# Fitting a minibinder to a bacterial polyketide cyclase

Our target is a bacterial polyketide cyclase, or possibly one domain of it. The site is a largely hydrophobic helical surface, bordered by loops and strands that supply polar groups.

The target sequence: MTSVRHIAAPTARVFSTVADITNFSKAVPHIVRVDFLSEQRVGVGTRFRETRLMNGREAATVLEVTEYIEGERIRLVSDSQGTVWDSVFTVVPREGGSELTLVMEARPHKLLAKLTTPLLKGFIAKALEKDMDAVKAWCEARHA

The starting binder, 63 residues long: DPEHRRELARAIAVYEALRRLREAVEEALAEVGEDNEELQDFLELTDSQIEVWEFVVSVYAAQ

Computed backbone of the complex, before any changes:
């Protein structure tokens, strides 16, 4: 899955929104709680539990930052329900602002997960498209 | 909305299939021994999948 947004804001602001876990939780309305599981809160080795509230139900995911290039790139990985979920945000300057790209891959490694992951990936991809819209709106509102 | 109805129907079908699978795994454990490590691991995976798909169903049903 690849998702792209043009954002009328500087790359530093866009990157800090997606790469600072606390900022991301503020930009995305469905994220109601972040619990850090590591001492660091930014950069490689940051581990946290992200809780989302949708239609009165909570779902929590543990994520780890596995790549971090200041101002350019962050990679987040979760292994849950027999599937590795791997997401990369990249930010590049473009005329009039920034281009934010999200690439998400789902790599099932248990037999049951191989059967269910294709349908679950579609559900997750829709949620990630909404996250991209929320980040764009957040960055553009605070920049203006 | 035909696409929404199909997504909900598929999510329900997956959830129900996982519940039936869980029953079969429990029956297998009763037959071969509750300490069977591979079946216990599979039961845990099946339960984690049931939890996720119950959430997916609830989200689609509310839309």
């Amino acid at each position: 899955m690849t998702s792209v947004r043009h954002i009328a804001a500087p790359t530093a602001r866009v990157f800090s929104t997606v790469a600072d876990i606390t900022n991301f939780s503020k930009a995305v309305p469905h994220i109601v709680r972040v619990d850090f599981l590591s001492e660091q809160r930014v950069g490689v080795g940051t581990r946290f539990r992200e809780t989302r509230l949708m239609n009165g139900r909570e779902a929590a995911t543990v994520l780890e930052v596995t790549e971090y290039i200041e101002g350019e790139r962050i990679r987040l990985v979760s292994d849950s329900q027999g599937t590795v979920w791997d997401s990369v945000f990249t930010v590049v300057p473009r005329e009039g602002g920034s281009e934010l790209t999200l690439v998400m891959e789902a790599r099932p490694h248990k037999l049951l997960a191989k059967l269910t992951t294709p349908l679950l990936k579609g559900f997750i991809a829709k949620a990630l498209e909404k996250d991209m819209d929320a980040v764009k709106a957040w960055c553009e509102a605070r920049h203006a | 909305d035909p696409e929404h109805r199909r997504e909900l129907a598929r999510a329900i079908a997956v959830y129900e299939a996982l519940r039936r699978l869980r029953e079969a795994v429990e029956e297998a454990l009763a037959e071969v021994g509750e300490d069977n490590e591979e079946l216990q691991d599979f039961l845990e995976l099946t339960d984690s999948q049931i939890e996720v798909w119950e959430f997916v169903v609830s989200v689609y049903a509310a839309q």

The target's helical surface presents Leu112, Thr116, Leu119, Leu120, Phe123 and Lys126, with Gln81, Met54, Asn55 and Arg57 alongside. The binder lays its helix 2 across the site, with support from helix 1.

Every structure and binding outcome here is a computed prediction, not a measurement. Each round makes replacements in the working design, the best binder so far, and is judged against it.

## Helix 2 and its neighbors on helix 1

Suppose we change glutamate 7 to lysine and glutamine 49 to alanine. Is the result a poorer binder? Yes, it is predicted to be far poorer. Binder Glu7 forms a salt bridge with target Lys126, while binder Gln49 hydrogen-bonds to target Thr116 and the Gln81 backbone. Lysine reverses the charge and alanine lacks the amide, so either could hurt, but the variant cannot be placed reliably enough to show its contacts.

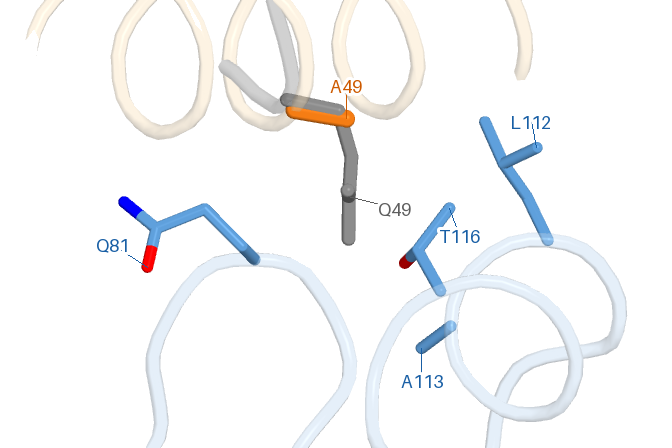
Glutamine 49 to alanine, laid onto the earlier design's pose, with the old side chain gray, the new one orange, and target Gln81, Leu112 and Thr116 blue. In every panel, a dashed line is a polar contact in that particular model; the description keeps to bonds found in a majority of the models.

In what direction, if any, does binding move with arginine 10 to lysine and tyrosine 60 to tryptophan? Downward, by prediction. Lys10 only grazes target Leu119, where arginine packs. Trp60 stays on target Phe123 and also reaches Lys126, whose salt bridge with binder Glu7 disappears. The larger ring may disturb that pairing, though either replacement could be responsible.

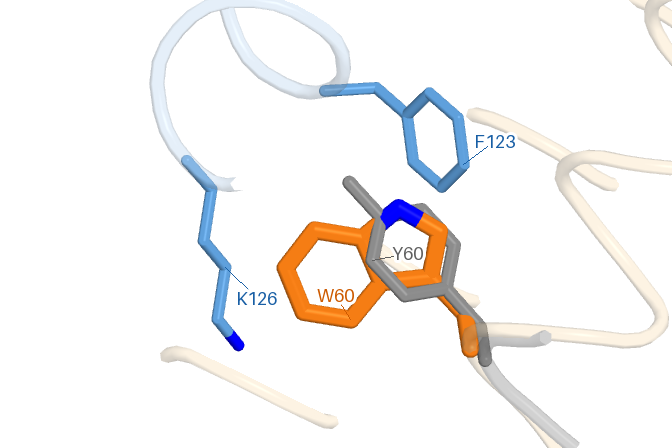
Tyrosine 60 to tryptophan, beside target Phe123 and Lys126.

Would you rate glutamine 49 to glycine as positive, negative or null for affinity? Negative, the prediction says. Glycine merely brushes target Gln81, the glutamine's hydrogen bonds are gone, and binder Trp53 comes away from target Thr116. This lone replacement shows that position 49 matters. Lost bonding is a likely reason, and glycine's flexibility may also loosen the helix.

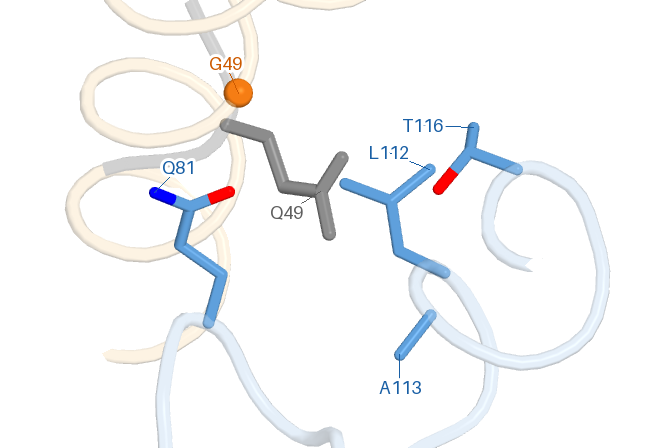
Glutamine 49 to glycine, among target Gln81, Leu112 and Thr116.

Do glutamine 49 to leucine and tryptophan 53 to asparagine leave binding better or worse? Much worse in the model, with no trustworthy bound arrangement. Leucine approximates glutamine's size without its hydrogen bonding, and asparagine is a small, polar substitute for a ring that covers target Thr116, Leu119 and Leu120. Both plausibly mismatch their surroundings.

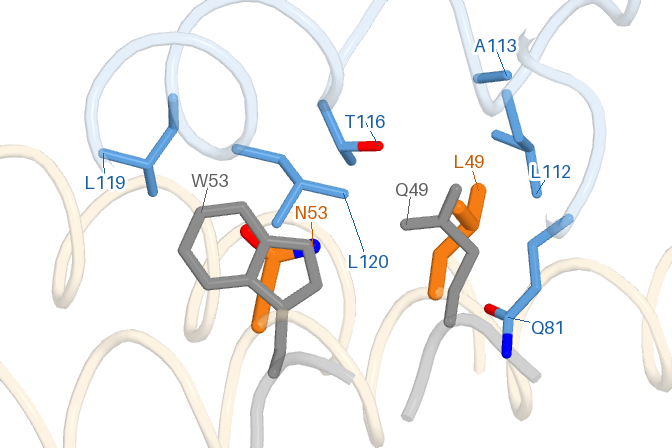
Glutamine 49 to leucine and tryptophan 53 to asparagine, facing target Gln81, Thr116, Leu119 and Leu120.

## The rim and center of the site

With arginine 10 to valine and alanine 62 to serine, do we get a poorer binder? No, a better one is predicted, and it becomes the working design. Val10 still rests on target Leu119, and Ser62 on target Asn55. A backbone hydrogen bond with Asn55 passes from binder Val59 to Ser58. Valine may suit a nonpolar neighbor and serine a polar loop, but we cannot divide the credit.

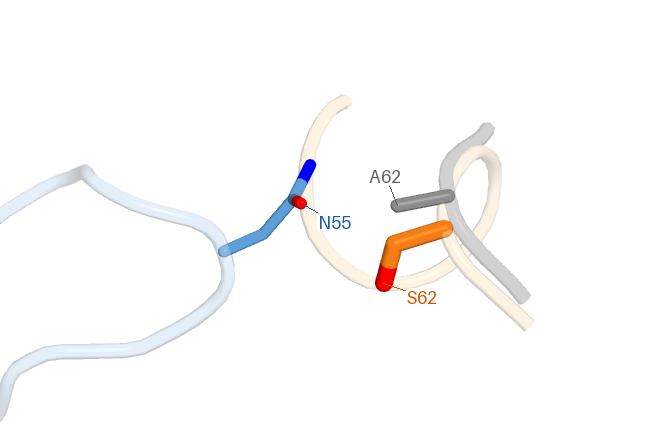
Alanine 62 to serine, next to target Asn55.

Which way does binding go with glutamine 49 to serine and valine 52 to glutamate? The computed direction is steeply downward. There is no dependable complex to inspect, so we reason from the old contacts. Serine is probably too short to span target Gln81 and Thr116, and glutamate brings a charge to where valine meets target Leu120.

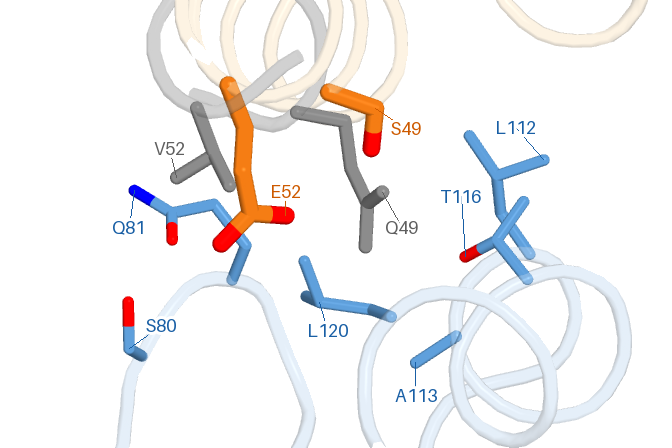
Glutamine 49 to serine and valine 52 to glutamate, near target Gln81, Thr116 and Leu120.

Are tryptophan 53 to leucine and serine 58 to leucine positive, negative or null together? Strongly negative for predicted affinity. Leu53 touches target Thr116 but gives up the tryptophan's hold on Leu119 and Leu120. Leu58 lies against target Arg57 without the serine's hydrogen bonds to it and to Asn55. The design seems to lose hydrophobic coverage and polar anchoring at once.

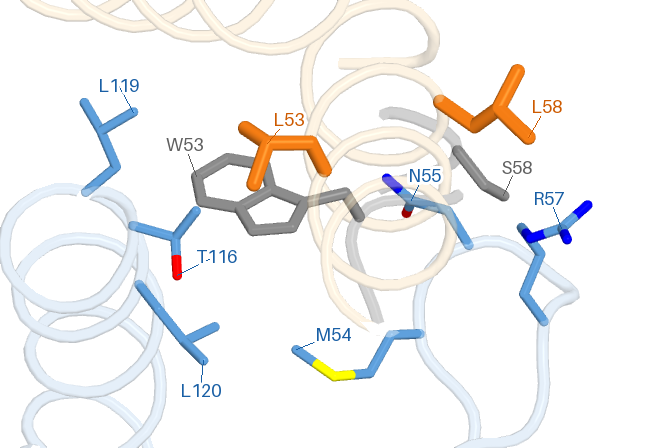
Tryptophan 53 to leucine and serine 58 to leucine, with target Asn55, Arg57, Thr116, Leu119 and Leu120.

## Around target Leu112 and Met54

Does leucine 45 to glutamate leave binding better or worse? Better, according to the model, and we carry it forward. Leucine packs against target Gln81, Lys110 and Leu112. Glutamate lets go of Gln81 but adds hydrogen bonds to the backbone of target Leu111, Leu112 and Ala113. These residues begin a helix, where backbone NH groups lack their usual partners. The carboxylate probably caps that helix, with its negative charge at the partially positive end.

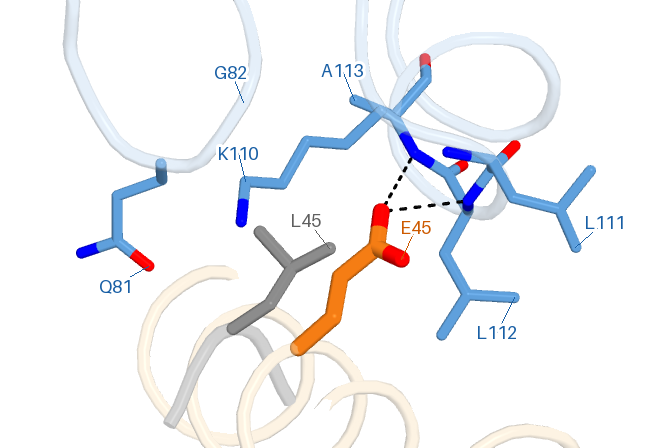
Leucine 45 to glutamate, beside target Lys110, Leu111, Leu112 and Ala113.

Is the binder poorer after leucine 18 to isoleucine and valine 59 to lysine? Yes, it is expected to be much poorer. Position 18 makes only glancing contact either way. Val59 packs against target Met54 and Phe123, and lysine loses the latter, as does binder Phe55. A charge beside this hydrophobic patch is a plausible cause, although isoleucine could also alter the binder's internal packing.

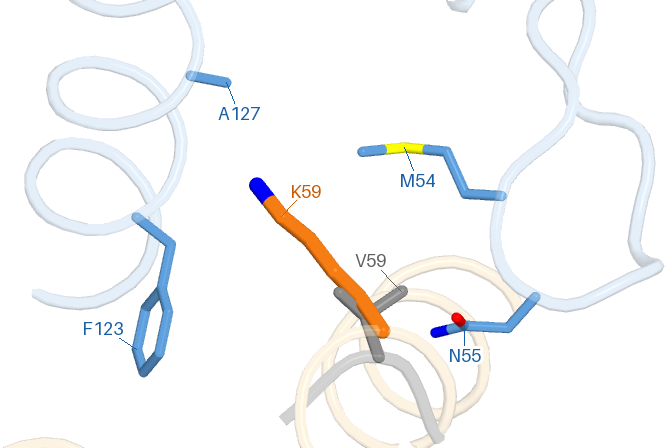
Valine 59 to lysine, near target Met54, Asn55 and Phe123.

Where do valine 52 to alanine and phenylalanine 55 to valine take binding? Upward in the prediction, so both join the working design. Ala52 keeps target Gln81 but loses Leu120. Val55 keeps target Met54, giving up the ring's contacts with target Arg57, Ala59 and Phe123. Meanwhile, binder Ser58 gains hydrogen bonds to target Asn55 and Arg57. Less bulk may let these polar groups settle together, though neither replacement is tested alone.

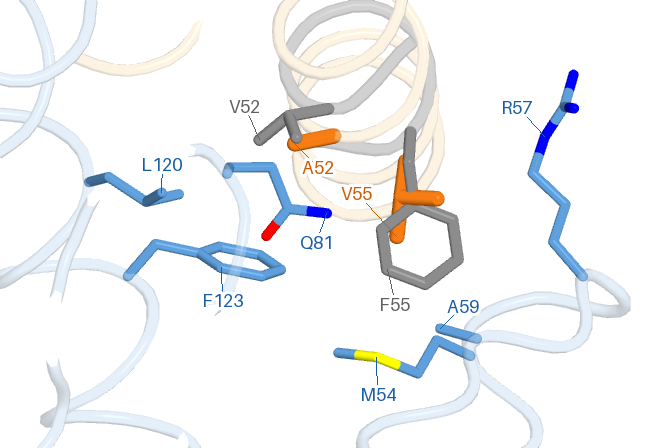
Phenylalanine 55 to valine and valine 52 to alanine, with target Met54, Arg57, Gln81, Leu120 and Phe123.

How would you rate leucine 18 to tryptophan with glutamine 49 to tryptophan? Very negative for modelled affinity. Trp18 reaches target Leu112, but binder Leu21 and Phe42 lose it. Trp49 leans on target Gln81 and Ala113 without the glutamine's hydrogen bonds, and binder Glu45 loses its bond to target Leu111. The big rings appear to displace better-fitting contacts.

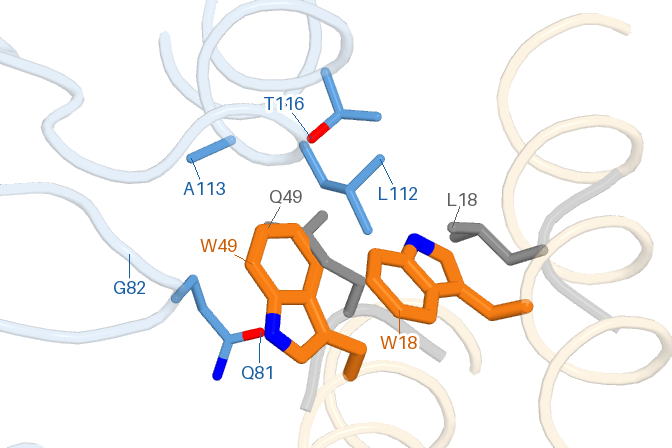
Glutamine 49 to tryptophan and leucine 18 to tryptophan, around target Gln81, Leu112, Ala113 and Thr116.

Is binding better or worse with leucine 18 to tyrosine and glutamate 54 to aspartate? Worse, as computed. Where leucine hardly reaches the target, Tyr18 hydrogen-bonds to its Thr116 and Leu112 backbone, and Asp54 preserves the glutamate's salt bridge with target Arg57. However, binder Gln49 loses its bond to Thr116, and binder Glu45 its bond to target Ala113. Tyrosine may be competing with an existing network.

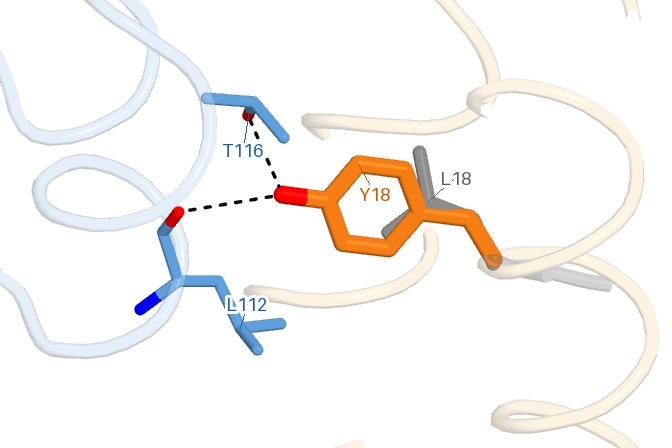
Leucine 18 to tyrosine, beside target Leu112 and Thr116.

Do threonine 46 to isoleucine and serine 62 to leucine make a poorer binder? Yes, by a wide predicted margin. Position 46 still meets target Leu112, and position 62 target Asn55, so the direct contacts explain little. The cost may be indirect, since binder Ser58 loses hydrogen bonds to target Asn55 and Arg57, and binder Trp53 leaves target Thr116.

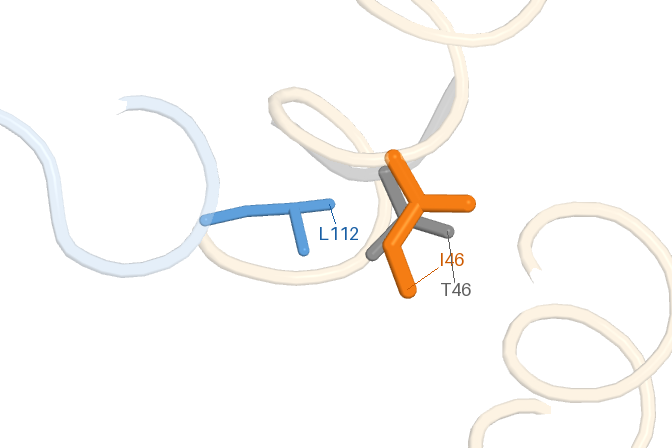
Threonine 46 to isoleucine, next to target Leu112.

## From the target's Asn55 loop back along helix 2

In what direction do valine 10 to phenylalanine and serine 58 to proline move binding? Sharply downward, the model suggests. Phe10 keeps the valine's contact with target Leu119. Pro58 only skims target Asn55 and Arg57, the serine's hydrogen-bonding partners. Proline lacks both a hydroxyl and a backbone NH, so it may distort the helix as well.

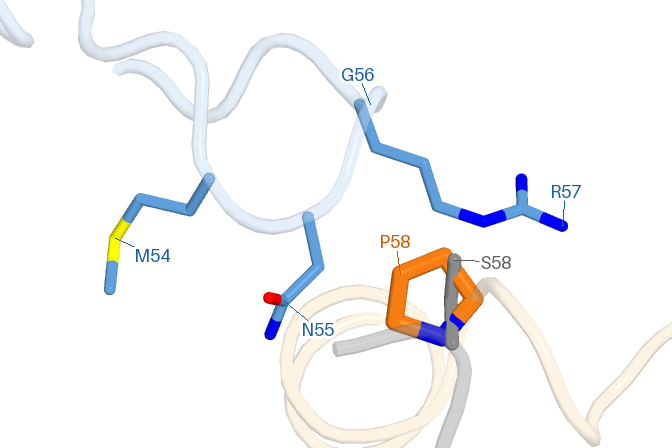
Serine 58 to proline, facing target Met54, Asn55, Gly56 and Arg57.

Is serine 58 to phenylalanine, on its own, positive, negative or null? Negative for expected affinity. The ring packs against target Asn55 and Arg57 but makes none of the serine's hydrogen bonds. With nothing else replaced, this is good reason to infer that the spot prefers a small polar partner to extra surface.

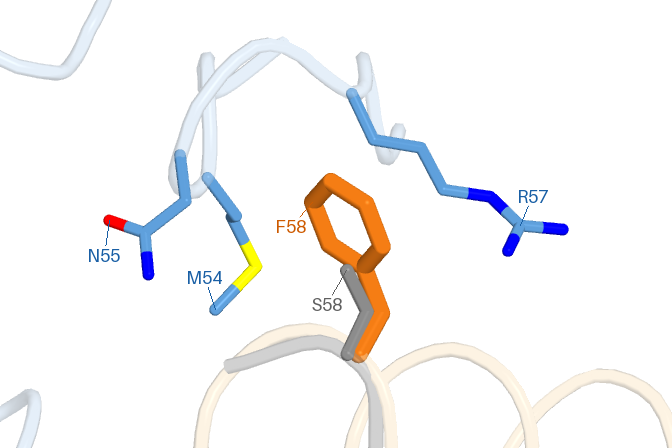
Serine 58 to phenylalanine, beside target Met54, Asn55 and Arg57.

Do alanine 52 to isoleucine and glutamate 54 to aspartate leave us better or worse off? Neither; predicted binding is about equal, and the working design stays. Ile52 keeps target Gln81 and adds Leu120, while Asp54 retains the salt bridge to target Arg57 but not the packing. Both may be tolerated, or their effects may cancel. Tolerance would point to tyrosine as the trouble in the earlier Asp54 round.

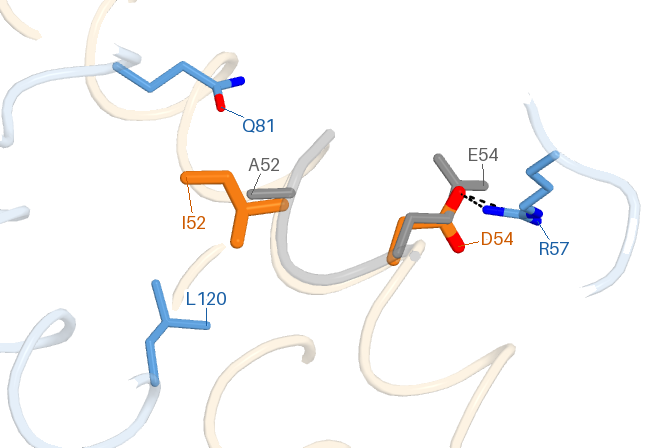
Alanine 52 to isoleucine and glutamate 54 to aspartate, with target Arg57, Gln81 and Leu120.

Is a variant with glutamate 45 to proline and tyrosine 60 to phenylalanine a poorer binder? Yes, far poorer by prediction. Phe60 sits against target Phe123 as tyrosine does. Pro45 scarcely reaches target Leu112 and makes none of the glutamate's bonds to the target backbone, while binder Phe42 loses Leu112. The missing cap and a strained helix are likely causes, though position 45 is not isolated here.

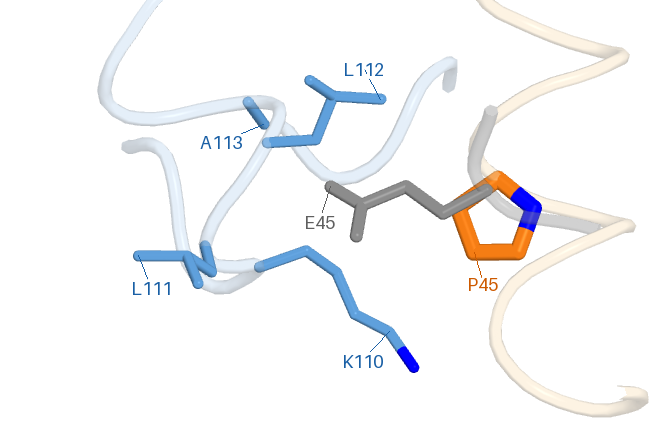
Glutamate 45 to proline, near target Lys110, Leu111, Leu112 and Ala113.

Which way do serine 58 to leucine and serine 62 to asparagine shift binding? Downward, as modelled. Asn62 keeps the contact with target Asn55. Leu58 retains a backbone hydrogen bond to that residue and rests on target Arg57, but the serine's other bonds vanish. This again fits a preference for a hydroxyl at position 58.

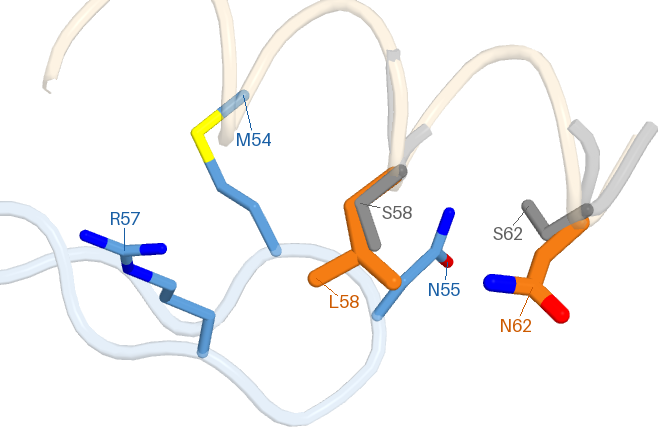
Serine 58 to leucine and serine 62 to asparagine, beside target Met54, Asn55 and Arg57.

What rating would you give glutamate 54 to methionine with serine 62 to alanine? Negative for computed affinity. The binder's new methionine touches target Arg57 but cannot form the salt bridge, and Ala62 still meets target Asn55. Binder Ser58 also loses its hold on Arg57. An acid at position 54 may keep that arginine in place, although losing the Ser62 hydroxyl could contribute.

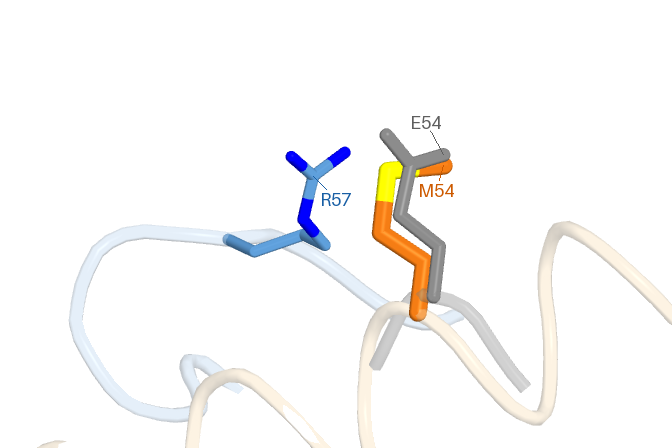
Glutamate 54 to methionine, next to target Arg57.

## The whole interface

The best design overall carries Val10, Glu45, Ala52, Val55 and Ser62. It is predicted to bind far better than the start, and its interface is modelled with confidence.

Its sequence: DPEHRRELAVAIAVYEALRRLREAVEEALAEVGEDNEELQDFLEETDSQIEAWEVVVSVYASQ

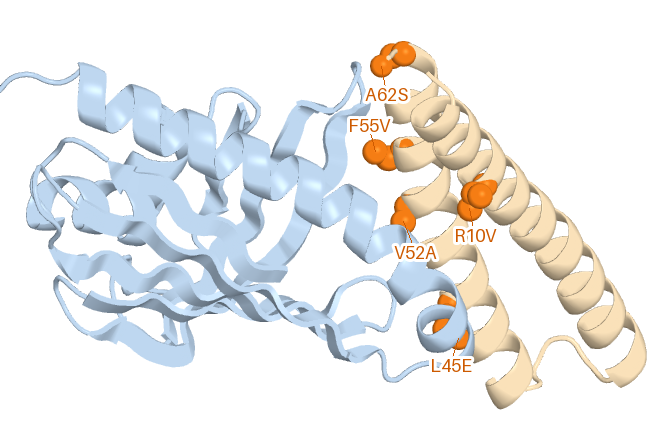
The final complex, with the target pale blue, the binder pale orange, and side chains that differ from the start as orange spheres.

So what does this target want? The predictions favor well-placed polar groups along binder helix 2: a glutamate at 45 to cap the helix beginning at target Leu111, a glutamine at 49 to link target Gln81 and Thr116, and a serine at 58 to bond with target Asn55 and Arg57. Single replacements support each of these.

Paired replacements give more tentative guidance. The favored designs have tryptophan at 53 over target Leu119 and Leu120, an acid at 54 facing target Arg57, compact nonpolar residues at 10, 55 and 59, and serine at 62. Binder Val56 and Tyr60 help cover target Phe123, while binder Leu21, Phe42 and Thr46 surround target Leu112. Position 52 appears to accept alanine or isoleucine.

The predictions argue against prolines in helix 2, charges at 52 or 59, large rings at 18, and trading the hydrogen bonds at 45, 49 or 58 for hydrophobic bulk. They favor covering the nonpolar surface while leaving those polar groups room to reach their partners.